Designing a minibinder for a JAB domain-containing protein

The target is a JAB domain-containing protein from Pseudomonadota.

Target sequence: MSEVTISDLASRYEHDLAAPERCGFVLPDGSVVEVQNICHEPADGFDIAAEDLLKYEDNAIASWHTHTGTDCNLTRDDLASFLNYPHLHHYIVGSDGVACYAVEQGRVVRAATYSSSRHAEEHPLRAD

Starting binder sequence: VFILYELIYKLMKMTPEEAAEILEEKIRYYESQDIEGDLEAIVEYRNAKRIYKNYKEAVEAERQ

Modelled complex:
Amino acid sequence: MSEVTISDLASRYEHDLAAPERCGFVLPDGSVVEVQNICHEPADGFDIAAEDLLKYEDNAIASWHTHTGTDCNLTRDDLASFLNYPHLHHYIVGSDGVACYAVEQGRVVRAATYSSSRHAEEHPLRAD
Amino acid sequence: VFILYELIYKLMKMTPEEAAEILEEKIRYYESQDIEGDLEAIVEYRNAKRIYKNYKEAVEAERQ
């Protein structure tokens, strides 16, 4: 499950990490759903409308979002966000690959770390 | 960022008992209101209940 999801997210988004940050959910059938980023500074964060949260949060198995021009490590804002949705896994797509985080006993932990094989060979200038 | 991360940061600076009291008050407030159709209030209510459940589970685990 997580390996297929990581591969899917990487193939969809790893090559297009320009602003704004993109975000969404993963459904139980493995579908990747993108929702609108409503953050007022969408290049440096993401936010999801209550309408979209209520539509997906009880059915989704995970969230995902991209980082603009940086790695897939957990930021302070991501930490707070993920703690608020402890029943979901959380995927971050960054310049160095995709990481999966989980919430265990009130802490955000890296559940799986998958570097894309493209990390050294997929530099920003590949868009020919 | 996801909604309500500032509440999480505030709660992290408290004892579990203080955090539970804050969350209980927030939950009682929403339960006393008619929030039907107020999607942001519904999300906040669900978040408060979810966070409260996690705090109770963490406290019980420490008591084991």

Every structure and binding effect here comes from a prediction model, so each is presumably a sensible guess, but none is a measurement.

The first mutant is p.Tyr5Glu/p.Ile51Met. Tyr5, in the binder's first helix, rests on target Ala80, and Ile51, in its third helix, touches target Asn84. The mutant is predicted to bind more tightly and becomes the baseline, the design that further edits build on. Met51 reaches target Leu83 as well as Asn84, while Glu5 lands near the like-charged target Asp47. The longer nonpolar side chain may outweigh that repulsion, though the edits are not tested separately.

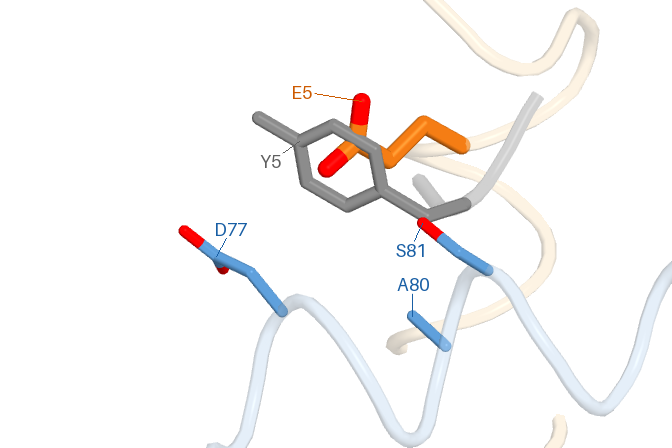
The p.Tyr5Glu edit near target Asp77, Ala80 and Ser81, with the old side chain gray, the new one orange and target residues blue. In every panel, a dashed line is a polar contact in that particular model; the text follows the consensus of the predictions, so the two can differ.

Next is p.Arg46His/p.Tyr55Phe, both in the third helix. Arg46 lies against target Leu54 and forms salt bridges with target Glu57 and Asp58, while Tyr55 covers target Gly106. The predicted effect is positive, and both edits stay. His46 hydrogen-bonds to target Glu57, and Phe55 still covers the glycine. These contacts do not explain the gain, but the salt bridges from position 46 appear dispensable.

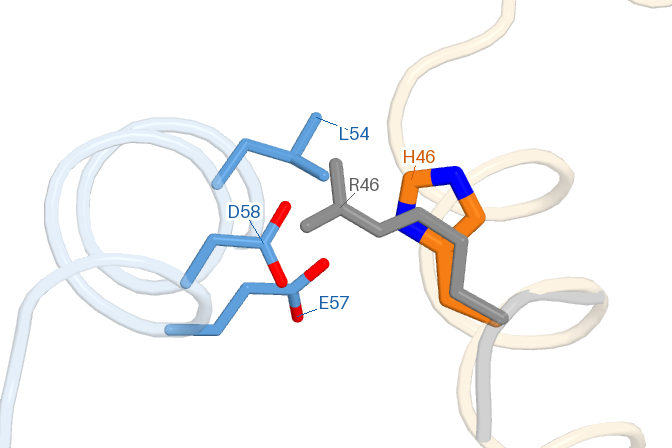
The p.Arg46His edit beside target Leu54, Glu57 and Asp58.

In p.Leu4Thr/p.Asn54Ile, the original Leu4, in the binder's opening loop, grazes target Ala80 and Ser81. Asn54, in the third helix, touches target Pro86 and Gln105 and hydrogen-bonds to the backbone of target Gly106. This mutant is predicted to bind more weakly and is dropped. Thr4 finds no lasting partner, and Ile54 keeps only the proline contact. Isoleucine's side chain cannot hydrogen-bond, a plausible cost, although binder Tyr9 also loses a bond to target Asp77.

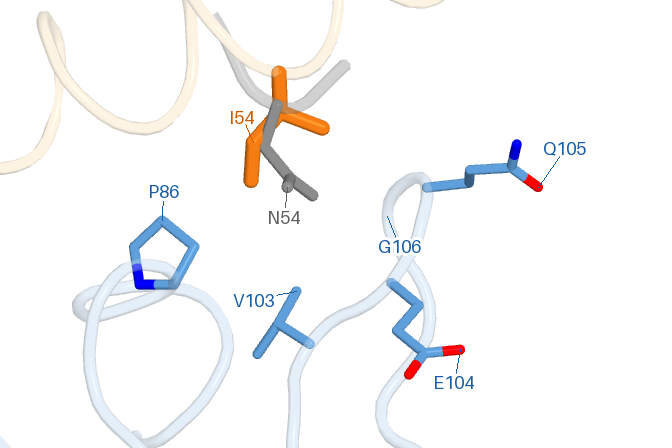
The p.Asn54Ile edit with target Pro86, Gln105 and Gly106.

The mutant p.Leu4Asn/p.Leu39Pro/p.Asn54Ser revisits those two positions and adds Leu39, a third-helix residue that leans on target Glu51 and Leu54. The predicted effect is negative, so the baseline stands. Asn4 makes no stable contact, Pro39 keeps only target Glu51, and Ser54 retains target Pro86 and the Gly106 bond. Some packing is gone, but the contacts do not single out a cause.

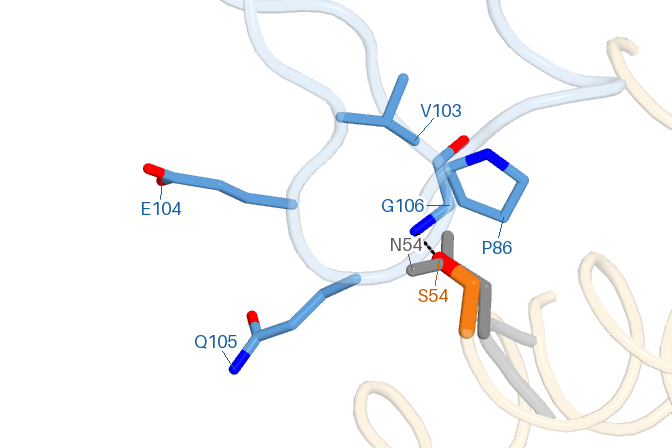
The p.Asn54Ser edit near target Pro86, Gln105 and Gly106.

With p.Glu5Lys/p.Ile8Ala/p.Asn54Ser, the same serine accompanies two first-helix edits. Glu5 has no consistent partner in the baseline, and Ile8 touches target Ala80. Tighter binding is predicted, and all three edits carry forward. Lys5 lies on target Ala80, Ala8 fits against target Ala80 and Leu83, and Ser54 preserves the Gly106 bond. A positive charge at position 5 probably suits the nearby target aspartates better than a negative one.

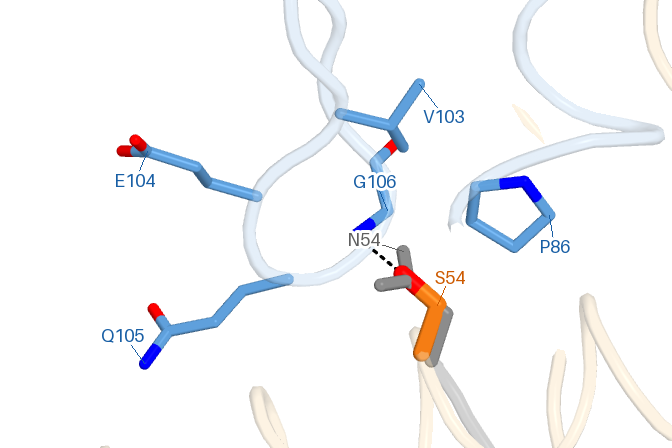
The p.Asn54Ser edit facing target Pro86 and the stretch from Val103 to Gly106.

Then comes p.Ser54Tyr/p.Ala61Asn. Ser54 holds target Pro86 and Gly106, while Ala61, near the binder's end, brushes target Gln105. The pair is predicted to bind much more weakly and is discarded. Tyr54 meets target Pro86 and His87, bonding to the backbone of the proline instead of the glycine, and Asn61 remains peripheral. The ring may be too bulky for a site that suits a short polar group.

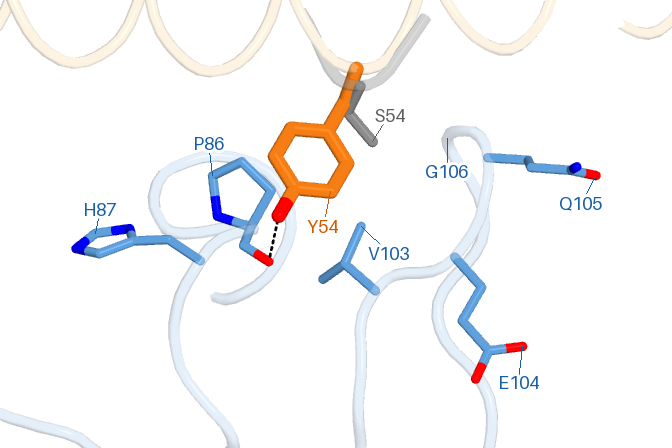
The p.Ser54Tyr edit among target Pro86, His87 and Gly106.

In p.Ile3Lys/p.Leu39Ile, loop residue Ile3 starts out just reaching target Asn84, and Leu39 sits on target Glu51 and Leu54. Predicted binding is about the same, and the baseline is kept. Lys3 has no settled contact, Ile39 adds target Ala50, and binder Asn47 gains a hydrogen bond to target Tyr85. Extra contacts do not always add up to a predicted gain.

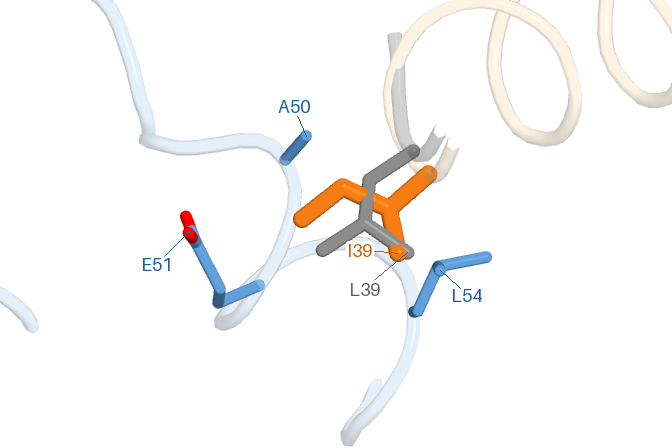
The p.Leu39Ile edit against target Ala50, Glu51 and Leu54.

The mutant p.Met12Leu/p.Ala58Leu alters first-helix Met12, which nestles against target Leu79 and Leu83, and third-helix Ala58, which touches target Gln105. The predicted effect is strongly negative, and neither edit is kept. Both leucines retain the old partners, so the contacts offer no explanation. A branched side chain might fit poorly in place of flexible methionine or small alanine.

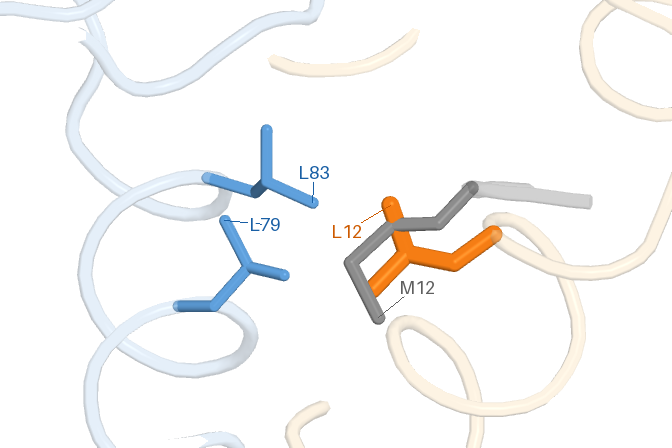
The p.Met12Leu edit beside target Leu79 and Leu83.

Next, p.Tyr9Leu/p.Glu57Ala replaces a first-helix tyrosine that touches target Arg76 and Ala80 and hydrogen-bonds to target Asp77. The binder's own Glu57 only skims target Gln105. Predicted binding is essentially unchanged, so the baseline holds. Leu9 gives up the bond but contacts target Arg76, Leu79 and Ala80, and Ala57 stays marginal. Nonpolar packing seems sufficient at position 9.

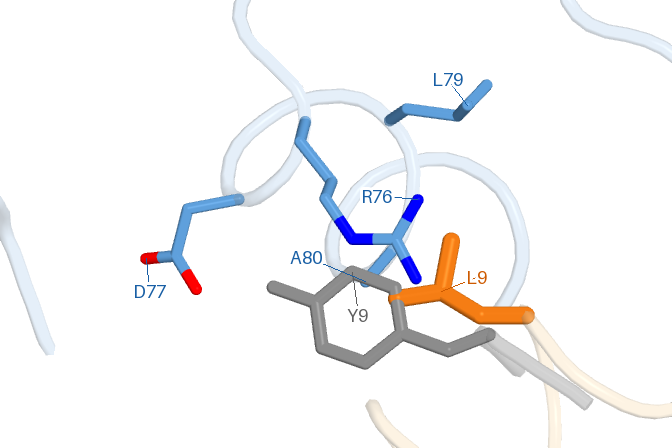
The p.Tyr9Leu edit with target Arg76, Asp77, Leu79 and Ala80.

For p.Val1Met/p.Met51Asn, the outgoing Val1 lightly brushes target Asp47, Ile48 and Leu53, while Met51 rests on target Leu83 and Asn84. The mutant is predicted to bind far more weakly and is set aside. It cannot be placed reliably on the target, so its contacts are unknown. Losing the nonpolar cover over target Leu83 is a reasonable suspect.

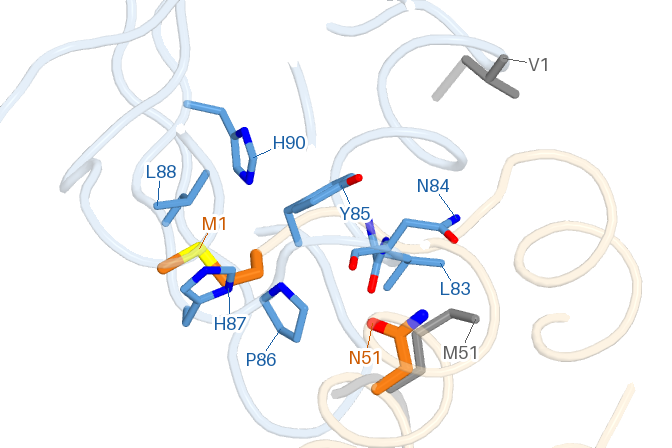
The p.Val1Met/p.Met51Asn mutant laid onto the baseline's pose, near target Leu83, Asn84 and Tyr85.

The mutant p.Arg50Gln/p.Phe55Arg edits the third helix. Arg50 lies along target Glu57, Pro86 and His87 and forms salt bridges with target Glu57 and Asp58, and Phe55 covers target Gly106. Much weaker binding is predicted, and the baseline remains. No trustworthy bound arrangement emerges here either. Removing the charge pairing, the aromatic ring or both could be responsible.

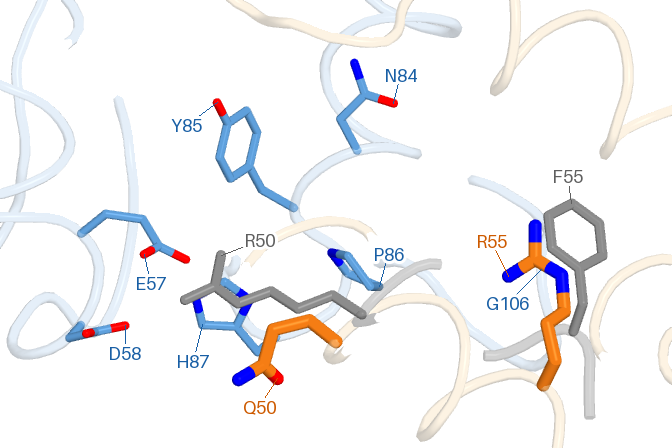
The p.Arg50Gln/p.Phe55Arg edits with target Glu57, Asp58, Pro86, His87 and Gly106.

In p.Arg50His/p.Phe55Leu, the same salt-bridging arginine and glycine-covering ring get different replacements. The predicted effect is strongly negative, and both are dropped. His50 still touches target Pro86 and His87 but makes no salt bridges. Leu55 scarcely reaches target Gly106, and binder Ser54 loses its bond there. Histidine probably lacks the reach and charge this site favors, and leucine the flat face of a ring.

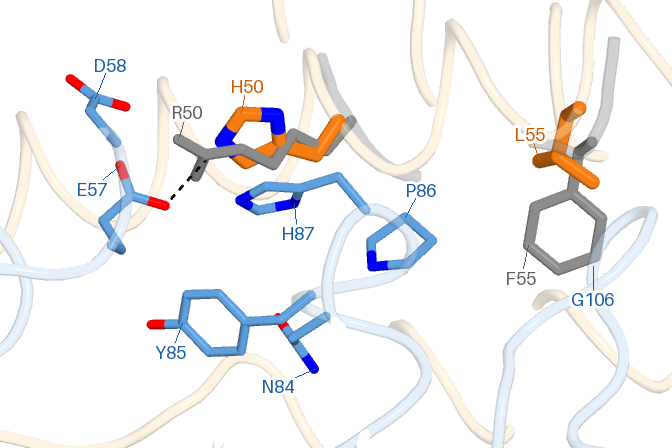
The p.Arg50His/p.Phe55Leu edits near target Glu57, Asp58, Pro86, His87 and Gly106.

The mutant p.Val1Ser/p.Leu4Asn/p.Lys5Arg/p.Tyr9Leu changes the start of the chain. Val1 and Leu4 make only glancing contacts, near target Asp47 and Asn84 respectively. Lys5 touches target Ala80, and Tyr9 meets target Arg76, Asp77 and Ala80. This combination is predicted to bind more tightly and becomes the baseline. Ser1 hydrogen-bonds to target Asp47, and the Asn4 backbone to target Asn84. Arg5 forms a salt bridge with target Asp47 and bonds to target Ser81 and the backbones of Phe46 and Asp77, while Leu9 keeps the tyrosine's packing partners. Arginine's ability to donate hydrogen bonds in several directions likely suits this polar patch, though no edit can take the credit alone.

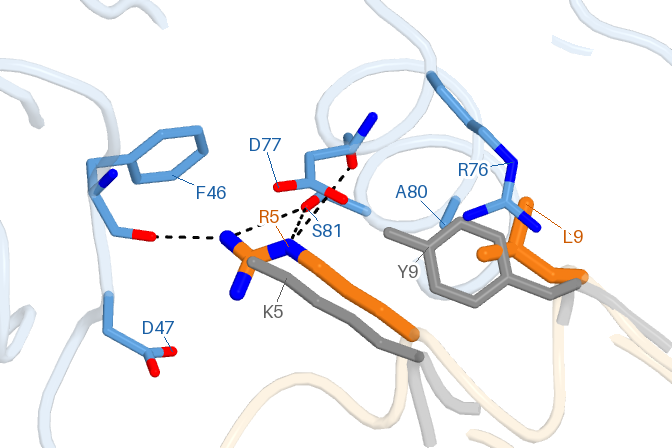
The p.Lys5Arg/p.Tyr9Leu edits among target Phe46, Asp47, Arg76, Asp77, Ala80 and Ser81.

Next is p.Phe2Ile/p.His46Lys/p.Phe55Tyr/p.Glu57Lys. Loop residue Phe2 spans target Ile38, Ile48, Ala49 and Ala50. His46 bonds to target Glu57, Phe55 covers target Gly106, and binder Glu57 grazes target Gln105. The predicted effect is roughly neutral, and nothing carries forward. Ile2 keeps only target Ala50, while Lys46 touches target Leu54 and pairs with target Glu57 and Asp58. Tyr55 stays on the glycine, and Lys57 has no regular partner. Gains and losses may cancel.

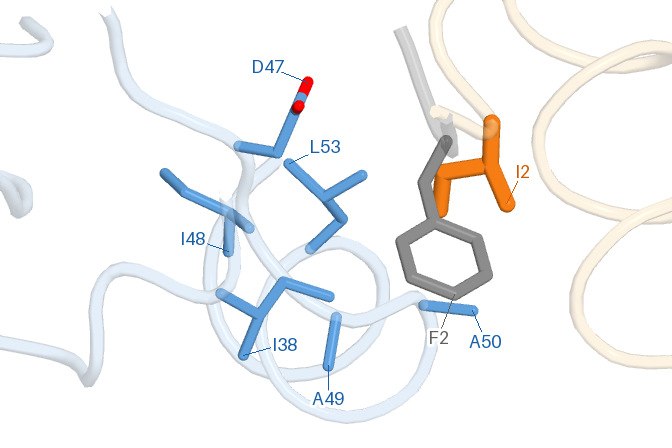
The p.Phe2Ile edit beside target Ile38, Ile48, Ala49 and Ala50.

In p.Leu39Pro/p.Asn47Gln, Leu39 begins against target Glu51 and Leu54, while third-helix Asn47 bonds to target Asn84 and touches Tyr85. The predicted effect is positive, and both edits join the baseline. Pro39 makes only faint contact, and Gln47 shifts the hydrogen bond to target Tyr85. The backbones of binder Phe2 and Ile3 also gain bonds to target Asp47. Glutamine's extra reach may help, as may the more closely seated loop.

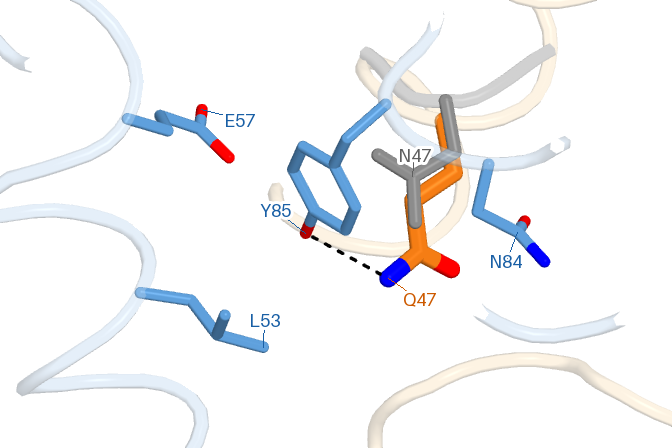
The p.Asn47Gln edit with target Leu53, Glu57, Asn84 and Tyr85.

The mutant p.Arg5Val/p.Met51Asn removes Arg5, which now bonds to target Ser81 and the Phe46 backbone while lying across Asp77 and Ala80, and takes Met51 off target Leu83 and Asn84. It is predicted to bind far more weakly and is discarded. The binder shifts position, Val5 has no stable contact, and Asn51 bonds to target Asn84 but leaves Leu83. Both replacements probably lack the reach and chemistry of the originals.

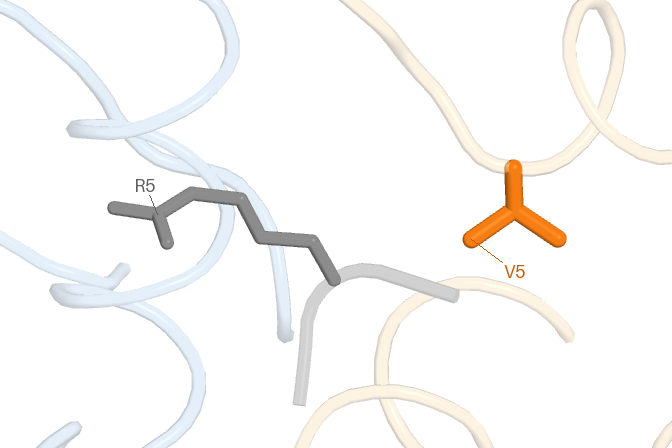
The p.Arg5Val edit with the old binder laid onto the new pose and no target residue close enough to draw.

With p.Arg5Met/p.Met51Gln, longer side chains replace that same hydrogen-bonding arginine and packed methionine. The predicted effect is strongly negative, leaving the baseline in place. Met5 touches target Asp77 and Ala80 without hydrogen bonds, and the binder's opening loop rearranges its contacts. Gln51 keeps target Leu83 and Asn84 and bonds to the leucine's backbone. Length alone seems insufficient, though either edit could be at fault.

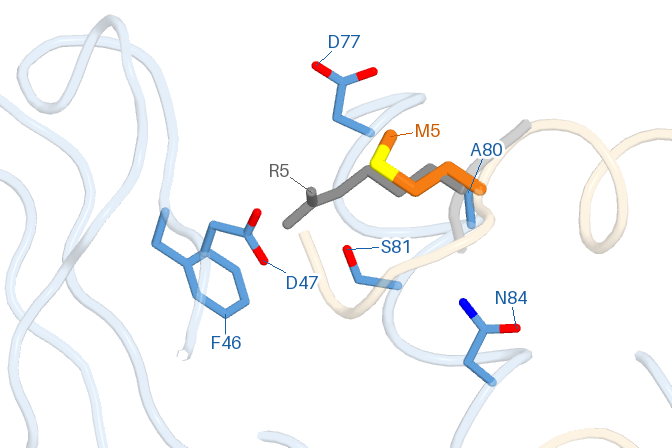
The p.Arg5Met edit near target Phe46, Asp77, Ala80 and Ser81.

In p.Arg5Leu/p.Met12Ser/p.Pro39Leu, Arg5 changes along with Met12, which rests on target Leu79 and Leu83, and Pro39, which skims target Ala50, Glu51 and Leu54. Weaker binding is predicted, and the edits are dropped. Leu5 keeps the arginine's packing but not its hydrogen bonds, and Ser12 hardly reaches the target leucines. Leu39 regains target Glu51 and Leu54, apparently too little to compensate.

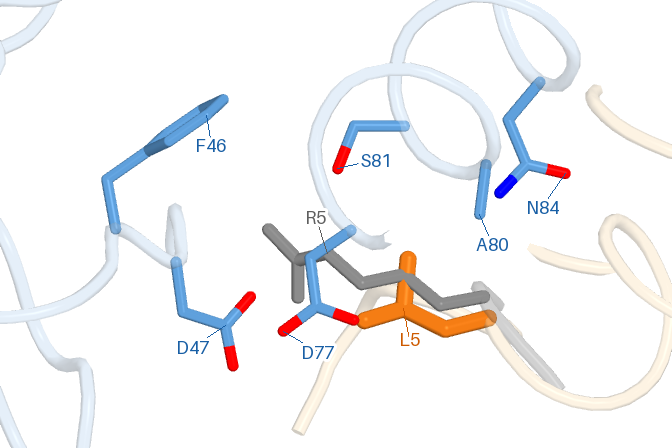
The p.Arg5Leu edit beside target Phe46, Asp77, Ala80 and Ser81.

The mutant p.Phe55Gly/p.Ala61Met alters the ring over target Gly106 and the alanine that brushes target Gln105. It is predicted to bind more weakly and is not kept. Met61 settles against target Gln105, but Gly55 has no lasting contact, and binder Ser54 loses its bond to target Gly106. That bond also vanishes in the Leu55 mutant, suggesting that the ring helps hold its neighbor in place.

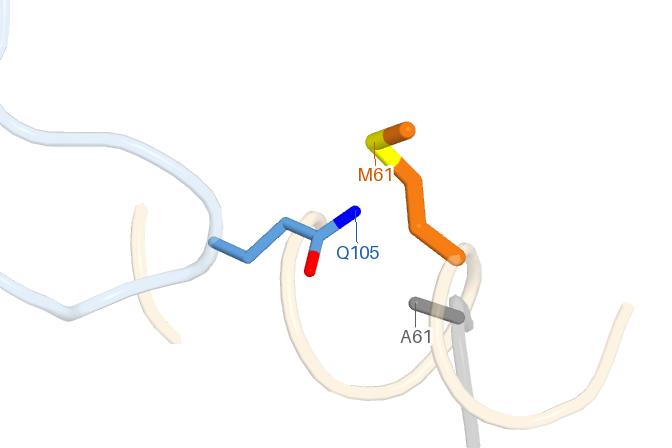
The p.Ala61Met edit next to target Gln105.

The best design overall is the baseline established by p.Leu39Pro/p.Asn47Gln. It is predicted to bind much more tightly than the start, with a confidently modelled interface, and carries p.Val1Ser/p.Leu4Asn/p.Tyr5Arg/p.Ile8Ala/p.Tyr9Leu/p.Leu39Pro/p.Arg46His/p.Asn47Gln/p.Ile51Met/p.Asn54Ser/p.Tyr55Phe.

Final binder sequence: SFINRELALKLMKMTPEEAAEILEEKIRYYESQDIEGDPEAIVEYHQAKRMYKSFKEAVEAERQ

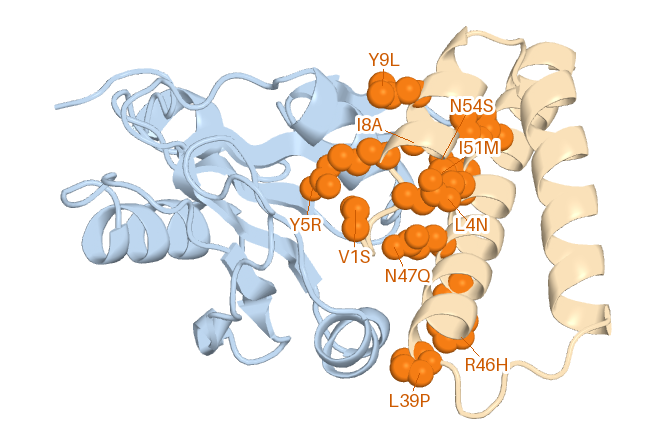
The whole final complex, with the target pale blue, the binder pale orange and side chains that differ from the start as orange spheres.

At the start of the binder, the predictions favor a loop that hydrogen-bonds to target Asp47 and Asn84, largely through its backbone, followed by Arg5 reaching target Ser81 and the Phe46 backbone. They favor a nonpolar face of Ala8, Leu9 and Met12 against target Leu79, Ala80 and Leu83, although tyrosine also serves at position 9.

Along the third helix, the favored design has nonpolar Ile42 and Val43 on target Leu54, Gln47 bonding to target Tyr85, Arg50 pairing with target Glu57 and Asp58, and Met51 over target Leu83. A small hydrogen-bonding residue at 54 and an aromatic ring at 55 engage target Gly106. Binder positions 39, 46 and 57 look more tolerant.

Because the edits come in groups, the cautions are inferences. The predictions disfavor mutants that swap Arg5 for a nonpolar residue, remove Arg50, make position 51 polar, put isoleucine or tyrosine at 54, or lose the ring at 55. They also disfavor leucines at 12 and 58 together, even though those touch the same target residues as the side chains they replace.